# Nanobody substitutions against an isochorismatase-like domain-containing protein

The target is an isochorismatase-like domain-containing protein, and the binder is a 120-residue nanobody (VHH).

Target sequence: MHQSYIPTEALDRVAWMRGGHHKIIVNPARTAHIVVDLQVGFMGEGALLEIPIARGIVENVNRVSRALRSAEGTIAYVQYKFDPDEPHHWGSHYDRMTPDAVERIRAAFTVDAEQHALWPGLDIQPEDLIVPKTRWSAFIPGTCDLGSLLKARGIDTLVVTGTTTNCCCESTMRDAMQMGYHVLFVQDGNATRGDAVHNASLANMLLFGDVVTADEAISRIEAGQHSEAA

Starting design: EVQLVESGGGLVQPGGSLRLSCTTSTSDIKKYRYGWYRQAPGKQRELVASIYAEGLTVYADSMKGRFTISRDNARNTVFLEMNNLTTEDTAVYYCNAFRQGESGRNKAYWGQGTQVTVSS

Predicted complex (target, then binder):
């Protein structure tokens, strides 16, 4: 896991605006745990896009999934794929890559490729959603069904874990908040290449929702479960 | 429907070795990722090792170097070789077959488990 640190300047900005007490309330029945791109290609030793530290977050991801599933919330595993049949090529990304890099990503992340597969350490249950995407954010129109699946379930709150902190995870959270979701970003349930980049992303995420530990996320899920019973 | 039957568990002394076997009923063993998981009393089930159809293997960090997963497609069998066992390896070991389904529906199958006990 990363050694998490949020700069004082980022904390001061948020504290001023919120008075230190406007925490997101979790209603588990309206909450989804969004697990971003925890796939062999990002997680496996020697994998194309390996993030070695990401193997260390899996227990916390599973703990959040189990707690929320137990409270009848929704678990969605978002899975990046290279889709050669997509009608609109992602030129702003792929045109700036070498042909060799594009081909290596295609080979690794085509649906049948072993590196595309979800990490086998994830506690995936039959009722959990697996939602493919072709962009960094899971909310780009025409590229992912996550938004429609969440809307159909009345979801208004997200808990975000996965890889990478500063790319797919951050992009997804930024879009989700602007679409009206309340978002908890799990600092010890996200990973990227290096603490400095991870911590810069945590500072950014303070503007978009709550940055919490897995323990805090679970505590809020459990508190929301008991309040609804009452 | 896939049925999984584990065998090879038992009592072993610290430093010892065991070989676990998992036979699978599927006619298409190559459609599934197979894995070994374990659960100690009072703990959550955890990954030990996984093997994919084309031979890619994945190990939990604490298992690498001591445990080896392999498959024999002709016999529909997946193996776990466990070496240098310690009392902390005492658990029920489960075989798992997993395949992602269309439209977000997963297919996961578990065996009944085989007990491994490491005791002096």
């Amino acid at each position: 896991m990363h050694q998490s640190y949020i700069p004082t300047e980022a904390l001061d900005r948020v504290a001023w605006m919120r008075g230190g007490h406007h925490k997101i309330i979790v209603n588990p029945a309206r909450t989804a745990h969004i697990v971003v791109d925890l796939q062999v290609g990002f997680m496996g030793e020697g994998a194309l896009l390996e993030i070695p530290i990401a193997r260390g977050i899996v227990e916390n991801v599973n703990r959040v999934s189990r707690a929320l599933r137990s409270a009848e919330g929704t678990i969605a595993y978002v899975q990046y794929k290279f889709d050669p049949d997509e009608p609109h090529h992602w030129g702003s990304h792929y045109d700036r890559m070498t042909p060799d890099a594009v081909e290596r990503i295609r080979a690794a992340f085509t649906v049948d490729a072993e590196q595309h597969a979800l990490w086998p350490g994830l506690d995936i249950q039959p009722e959990d959603l697996i939602v493919p995407k072709t962009r960094w954010s899971a909310f780009i129109p025409g590229t992912c069904d996550l938004g429609s699946l969440l809307k159909a379930r009345g979801i208004d709150t997200l808990v975000v874990t996965g890889t990478t902190t500063n790319c797919c995870c951050e992009s997804t959270m930024r879009d989700a908040m602007q679409m009206g979701y309340h978002v908890l970003f799990v600092q010890d349930g996200n990973a990227t290449r290096g603490d400095a980049v991870h911590n810069a992303s945590l500072a950014n995420m303070l503007l978009f929702g709550d940055v919490v530990t897995a323990d805090e996320a679970i505590s809020r899920i459990e508190a929301g479960q008991h309040s609804e019973a009452a | 429907e896939v049925q999984l039957v584990e065998s090879g568990g038992g009592l072993v002394q610290p430093g010892g070795s065991l070989r676990l076997s998992c036979t699978t009923s599927t006619s298409d063993i190559k459609k599934y990722r197979y894995g070994w998981y374990r659960q100690a009393p009072g703990k959550q089930r955890e990954l030990v090792a996984s093997i994919y159809a084309e031979g890619l293997t994945v190990y939990a960090d604490s298992m690498k170097g001591r445990f080896t997963i392999s498959r024999d497609n002709a016999r529909n069998t997946v193996f776990l070789e466990m070496n240098n066992l310690t009392t902390e390896d005492t658990a029920v070991y489960y075989c798992n077959a997993f395949r992602q389904g269309e439209s977000g529906r997963n297919k996961a199958y578990w065996g009944q488990g085989t007990q491994v006990t490491v005791s002096s």

All structures and binding changes here are computational predictions, unconfirmed by measurement. Numbering is sequential along each chain, not by an antibody scheme.

The starting design gathers Arg33, Leu47, Ser50 and Val58 around target Pro120, whose backbone hydrogen-bonds to framework Tyr37. In CDR2, Tyr52, Glu54 and Leu56 meet target Glu114, bringing like charges together. In CDR3, Phe98 rests on target Ile124, while Gln100 and Asn106 reach target Ile130. Framework Asp61 and Lys64 form salt bridges with target Arg55 and Glu45, respectively.

Each mutant is built on and compared with the reference, the best design so far. All substitutions are in the binder.

## Mutant 1

If I had to sum up the prediction for Y52N/A53N/F98Y/G104K, it'd be "much worse." In the reference, Tyr52 covers target Glu114 and Ala117, and Phe98 meets target Ile124. Making both more polar may weaken that packing, but the mutant has no reliable pose to check this against. The starting design remains the reference.

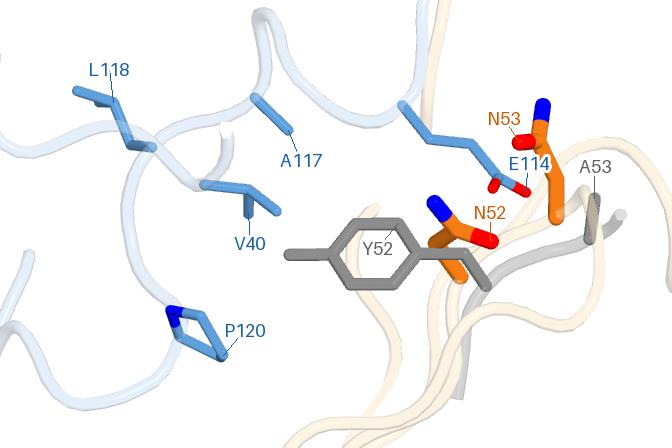
Y52N and A53N are overlaid on the reference pose, with old side chains gray, new ones orange and target residues, including Glu114, Ala117 and Pro120, blue. The close-ups each come from a single predicted structure, whose polar contacts are dashed; the description keeps to bonds found in a majority of the models.

## Mutant 2

Annotation for the binder: S50L/G55K/L56N/F98K is predicted to make it bind the target worse. Leucine adds bulk where Ser50 sits against target Pro120, and lysine puts a charge where Phe98 meets the target's hydrophobic Ile124. Either could be costly, though the mutant's placement is too uncertain to tell. Nothing carries forward.

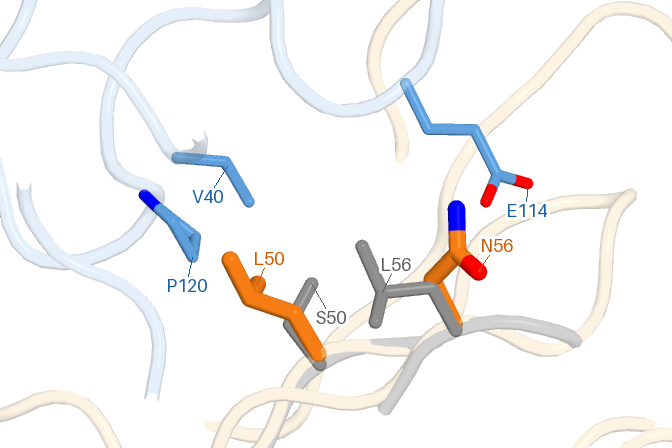
L56N and S50L are superimposed on the reference pose beside target Val40, Glu114 and Pro120.

## Mutant 3

Re: L56I/G104D on this binder, the model has it binding far more loosely. Binder Leu56 contacts target Glu114, and Gly104 only grazes target Asp128, Leu129 and Ile130. An aspartate might be repelled by target Asp128 or restrict the CDR3 backbone, but without a trustworthy pose that is conjecture. The reference stands.

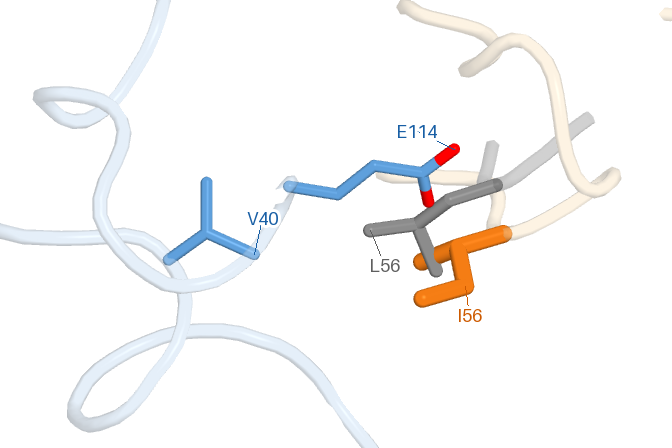
L56I is shown with target Val40 and Glu114.

## Mutant 4

annotation // R33P/Y52V/A53V/L56I // predicted to be a much worse binder. The set replaces Arg33, which lies on target Pro120, and crowds β-branched residues into CDR2 near target Glu114. Proline also removes a backbone hydrogen-bond donor and could distort CDR1. No dependable complex emerges to separate these effects, and the set is dropped.

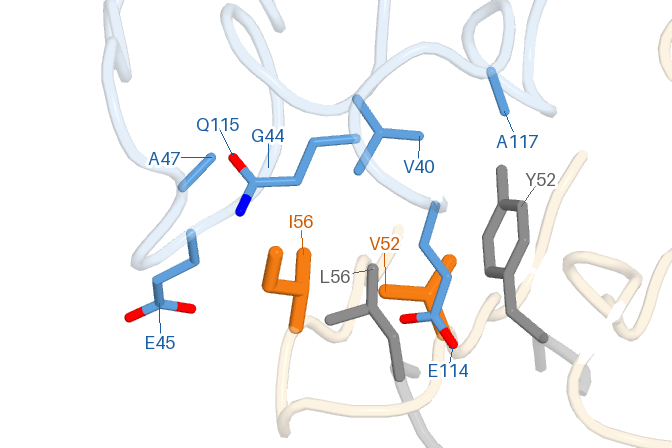
Y52V and L56I appear near target Val40, Glu114, Gln115 and Ala117.

## Mutant 5

If I had to sum up the prediction for A108F in a word, it'd be "better." Binder Ala108 makes no lasting contact, whereas phenylalanine reaches target Gln125 and Pro126. This lone substitution earns the credit, probably because a flat ring buries surface against proline that a methyl group cannot reach. The mutant becomes the reference.

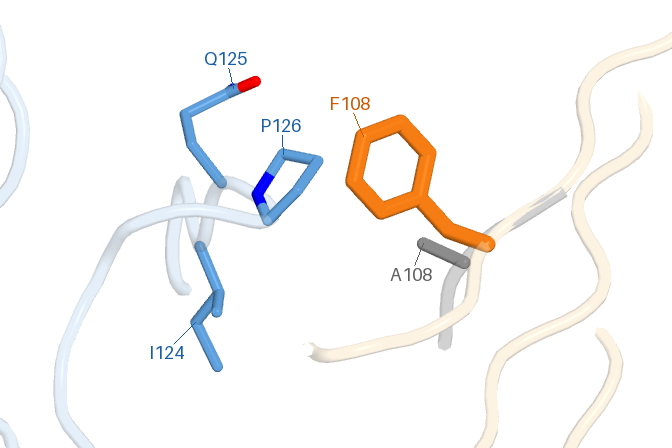
A108F is shown beside target Ile124, Gln125 and Pro126.

## Mutant 6

Annotation for the binder: V58A/G104Y is expected to make it bind the target far better. Gly104 has no steady partner in the reference. Tyr104 lies against target Val131, Pro132, Asp145 and Leu149 and hydrogen-bonds to Asp145, so a ring with a polar tip meets a largely hydrophobic patch with an acidic edge. The smaller binder Ala58 keeps target Pro120 but lets go of Trp119.

The pose also shifts. Binder Tyr37 moves its hydrogen bond from the backbone of target Pro120 to that of Ile124, and binder Gln44 bonds to the backbone of target Arg66 and touches Ser70. Binder Arg33 loses a bond to target Leu118, and binder Leu47 leaves target Pro120. Tyr104 looks like the main contributor, though the pair is not separated. Both substitutions carry forward.

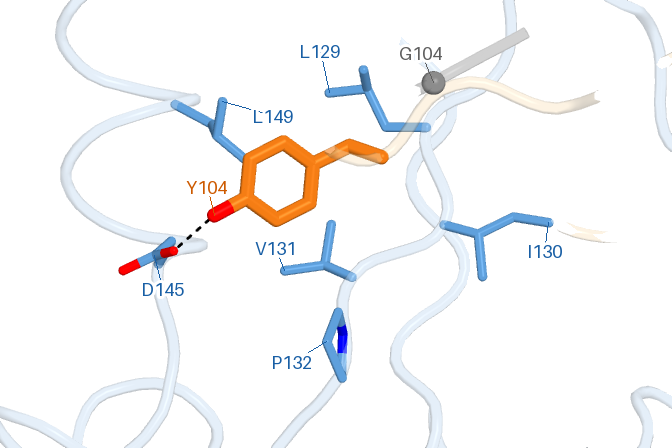
G104Y is shown among target Ile130, Val131, Pro132, Asp145 and Leu149.

## Mutant 7

Re: L56W/A58Y/F98W/Y104L, computed binding is much looser. The new aromatics all find target surface: Trp56 at Val40, Gly44 and Ala47, Tyr58 at Pro120 and Gly121, and Trp98 at Ile124. Binder Leu104, however, abandons the tyrosine's patch and only brushes target Ile130, and the recently gained contacts of binder Tyr37 and Gln44 disappear. Bulk elsewhere apparently cannot repay those losses. The reference is unchanged.

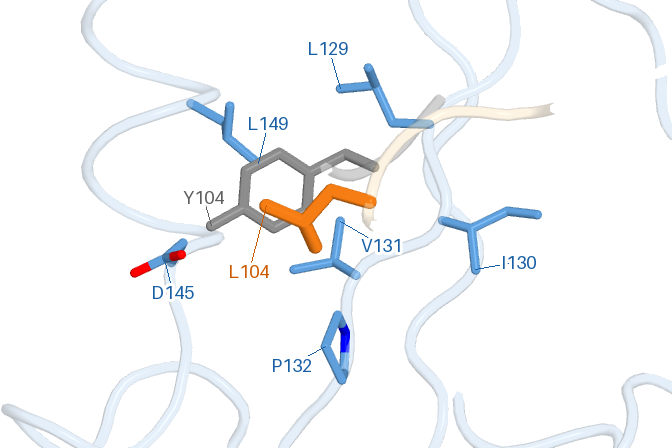
Y104L is shown with target Ile130, Pro132, Asp145 and Leu149.

## Mutant 8

annotation // Y52V/E54K/L56I/F108Q // probably a neutral change, as modelled. Target contact shrinks to Pro120 for binder Val52, Trp119 for Ile56 and Pro126 for Gln108, and binder Tyr104 loses its hydrogen bond to target Asp145. In return, Lys54 removes the like-charge pairing with target Glu114, and binder Asn106 bonds to the target backbone at Gln125 and Pro126. Gains and losses may cancel. The reference is retained.

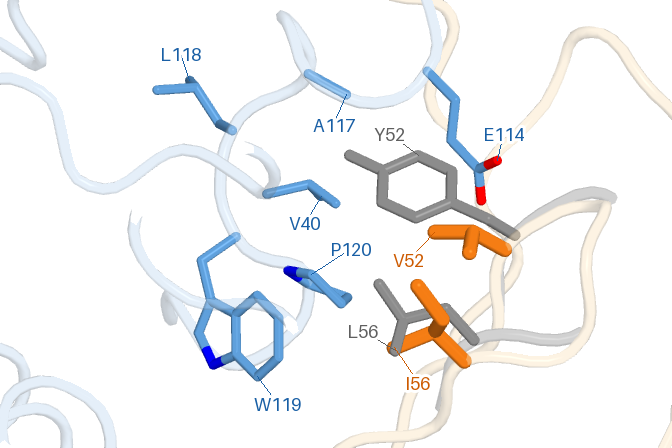
L56I and Y52V appear with target Val40, Ala117, Trp119 and Pro120.

## Mutant 9

Summed up briefly, S50F/Y104V is predicted to be much worse. Binder Ser50 sits close enough to hydrogen-bond to the backbone of target Pro120, so phenylalanine may not fit. Valine is probably too short to span target Pro132, Asp145 and Leu149 as Tyr104 does. Both readings rest on the reference, since the mutant docks unconvincingly. Neither substitution is kept.

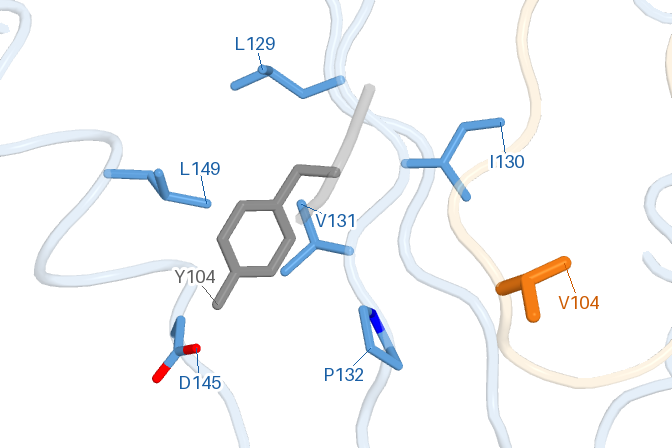
Y104V is laid over the reference pose near target Pro132, Asp145 and Leu149.

## Mutant 10

Annotation for the binder: K30S/Y52L/S103D/N106L improves its predicted binding. Leu106 gives up asparagine's hydrogen bond to the backbone of target Asp128, but touches target Ile124 as well as Ile130, a natural match for an aliphatic side chain. Leu52 keeps target Pro120 while losing Ala117 and the bond to the Leu118 backbone, which binder Arg33 now supplies. Binder Ser30 stays off the interface, and Asp103 only skims target Leu129.

Binder Tyr104 also gains a backbone-to-backbone bond with target Ile130, as binder Phe98 and Gln100 leave that residue. A better-seated CDR3 is a plausible explanation, although no substitution is isolated. All four enter the reference.

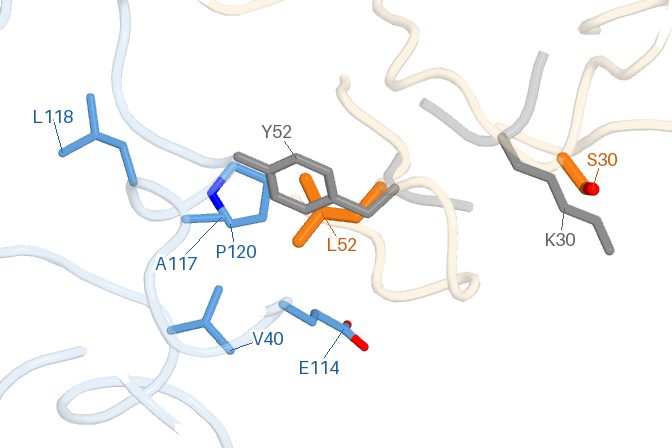
Y52L and K30S are shown with target Glu114, Ala117, Leu118 and Pro120.

## Mutant 11

Re: Y34L/L52F/E102G/F108H, the binder is expected to hold the target far more loosely. Histidine is more polar than Phe108, which covers target Ile124, Gln125 and Pro126, and Phe52 adds bulk by target Pro120. Binder Tyr34 and Glu102 have no persistent contacts but could support the fold or loop shape. With no credible pose, the cause stays open. The reference holds.

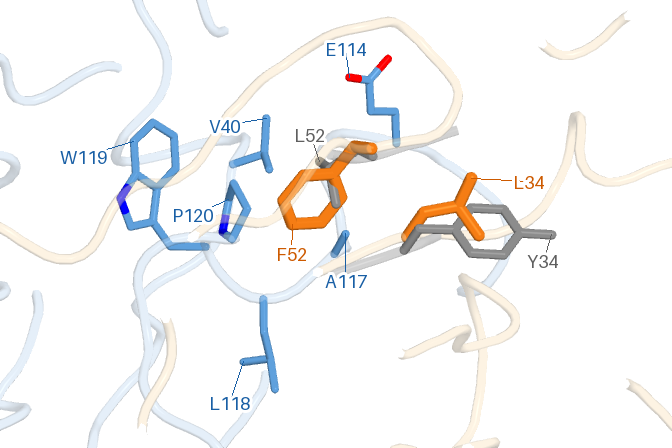
L52F and Y34L are overlaid on the reference pose with target Ala117, Trp119 and Pro120.

## Mutant 12

annotation // R33L/L56I/Y104L/L106T // computed to be a far worse binder. Leu104 touches only target Val131, giving up the tyrosine's packing and its bonds to target Ile130 and Asp145. Thr106 loses target Ile124, Leu33 cannot make arginine's bond to target Leu118, and Ile56 retains only target Trp119. The thinner CDR3 contact probably accounts for much of the drop. The set is discarded.

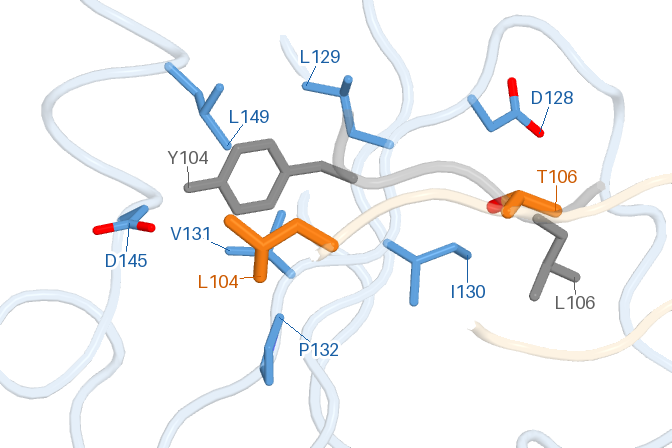
Y104L and L106T appear beside target Ile130, Val131, Asp145 and Leu149.

## Mutant 13

In a word, the prediction for E54S/L56I/T57S/F98L is "better." Ser54 replaces a carboxylate beside target Glu114 with a hydroxyl that hydrogen-bonds to it. Turning repulsion into attraction is the likeliest benefit, though it is not tested alone. Ile56 rests on target Glu114 instead of Val40, Trp119 and Pro120, while binder Ala58 picks up target Trp119. Ser57 scarcely reaches target Pro120, and binder position 98 has no regular contact before or after. This mutant is the new reference.

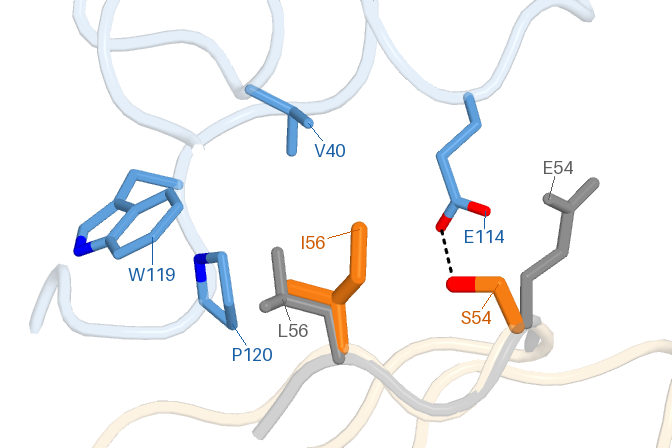
L56I and E54S are shown with target Val40, Glu114, Trp119 and Pro120.

## Mutant 14

Annotation for the binder: S54V/I56Y makes its modelled binding worse. Val54 still touches target Glu114 but loses the hydrogen bond. Tyr56 spreads over target Val40, Gly44, Glu114 and Trp119 and bonds to the Glu45 backbone. The broader contact does not pay, perhaps because the target's carboxylate is now covered without its serine partner. The reference stays.

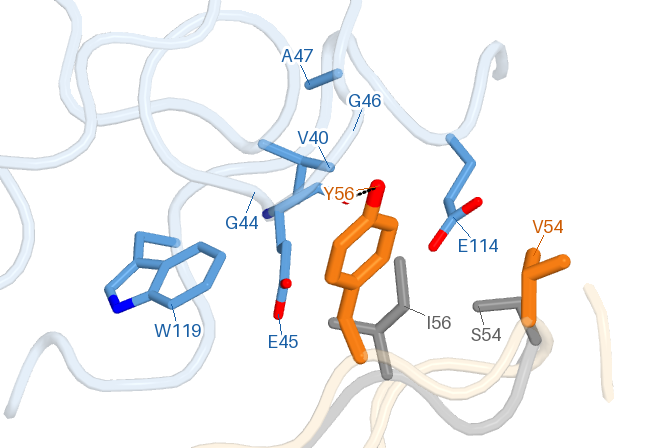
I56Y and S54V appear among target Val40, Gly44, Glu45, Glu114 and Trp119.

## Mutant 15

Re: R33S/S50G/Y104F/R105K, predicted binding is about the same as the reference's. Phe104 cannot hydrogen-bond to target Asp145, yet it lies against target Pro132, Asp145 and Leu149 and preserves the backbone bond to Ile130. This suggests that the ring matters more than the hydroxyl.

Ser33 loses the bond to target Leu118, and Gly50 hardly meets target Pro120. Lys105 trades a bond to the backbone of target Glu127 for contact with Glu127 and Leu129, still near the target's positive Arg153. The set is tolerated but not adopted.

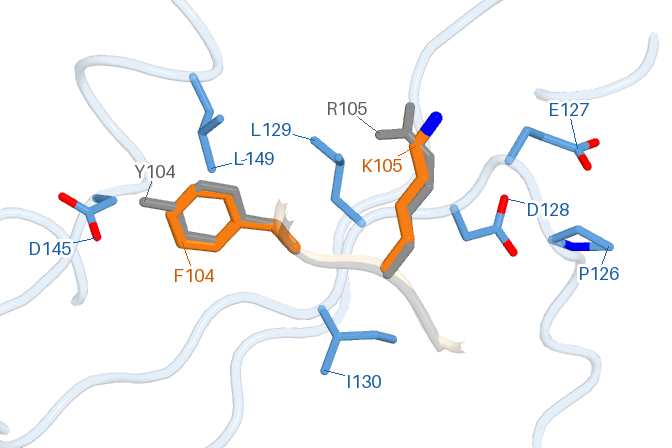
Y104F and R105K are shown with target Glu127, Leu129, Ile130, Asp145 and Leu149.

## Mutant 16

annotation // R33S/S57K/Y104T/R105E // expected to be a much worse binder. Thr104 reaches only target Pro132, losing Ile130, Asp145 and Leu149. Glu105 might seem a partner for target Arg153, but it forms no stable contact and forfeits the bond to target Glu127. R33S is tolerated in mutant 15 and binder Lys57 stays marginal, so suspicion falls on the CDR3 pair. Nothing is kept.

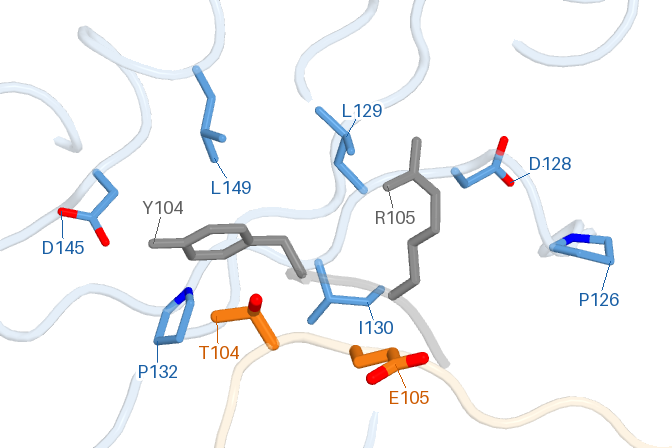
Y104T and R105E appear near target Ile130, Pro132, Asp145 and Leu149.

## Mutant 17

If I had to sum up the computed effect of R105V/F108N in a word, it'd be "worse." Val105 escapes the like charge of target Arg153 but loses the bond to target Glu127. Asn108 merely grazes target Pro126, where phenylalanine covers Ile124 through Pro126. Either loss could contribute, and the reference is unchanged.

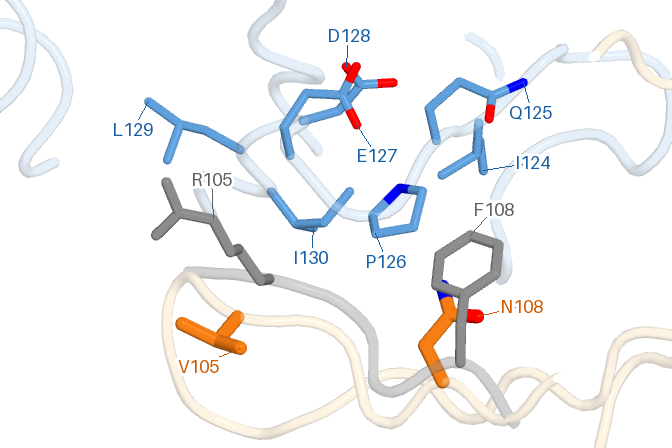
R105V and F108N are shown along target Ile124, Gln125, Pro126 and Glu127.

## The final design

The best design overall is mutant 13, predicted to bind far better than the start, with a confidently modelled interface. It carries K30S/Y52L/E54S/L56I/T57S/V58A/F98L/S103D/G104Y/N106L/A108F.

Final sequence: EVQLVESGGGLVQPGGSLRLSCTTSTSDISKYRYGWYRQAPGKQRELVASILASGISAYADSMKGRFTISRDNARNTVFLEMNNLTTEDTAVYYCNALRQGEDYRLKFYWGQGTQVTVSS

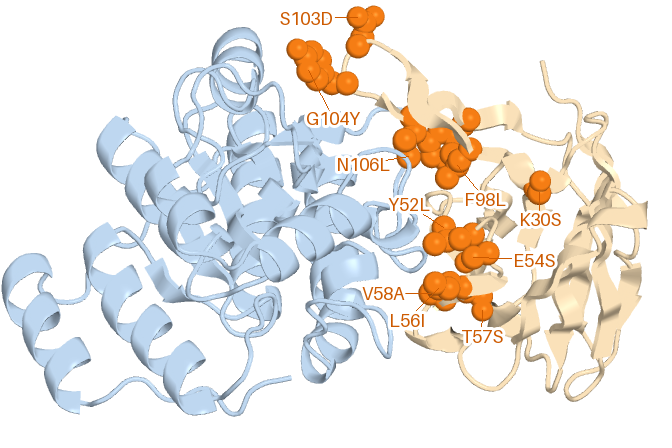
The whole final complex shows the target in pale blue and the binder in pale orange, with side chains that differ from the start as orange spheres.

## What this target wants from a binder

The predictions most consistently favor an aromatic ring at binder position 104, against target Asp145 and Leu149, with its backbone bonded to target Ile130. Tyrosine serves and phenylalanine appears acceptable. They also favor leucine at binder 106, across target Ile124 and Ile130, and phenylalanine at 108, over target Gln125 and Pro126. Only the last is tested alone, and glutamine there is tolerated in one combination.

Around target Pro120, the favored binder residues are small at 50 and 58, with leucine at 52. Beside target Glu114, the preference is for a small hydrogen-bond donor at binder 54, with isoleucine compatible at 56. Framework Tyr37, Arg45, Leu47 and Trp110 complete the interface along the target loop from Gly121 to Pro126.

The predictions disfavor sets that put leucine, valine, threonine or a charge at binder 104, bulk at 50, or large aromatics at 56. They also disfavor the sets that strip binder 105 of its contact with target Glu127, even though these remove a like-charge pairing.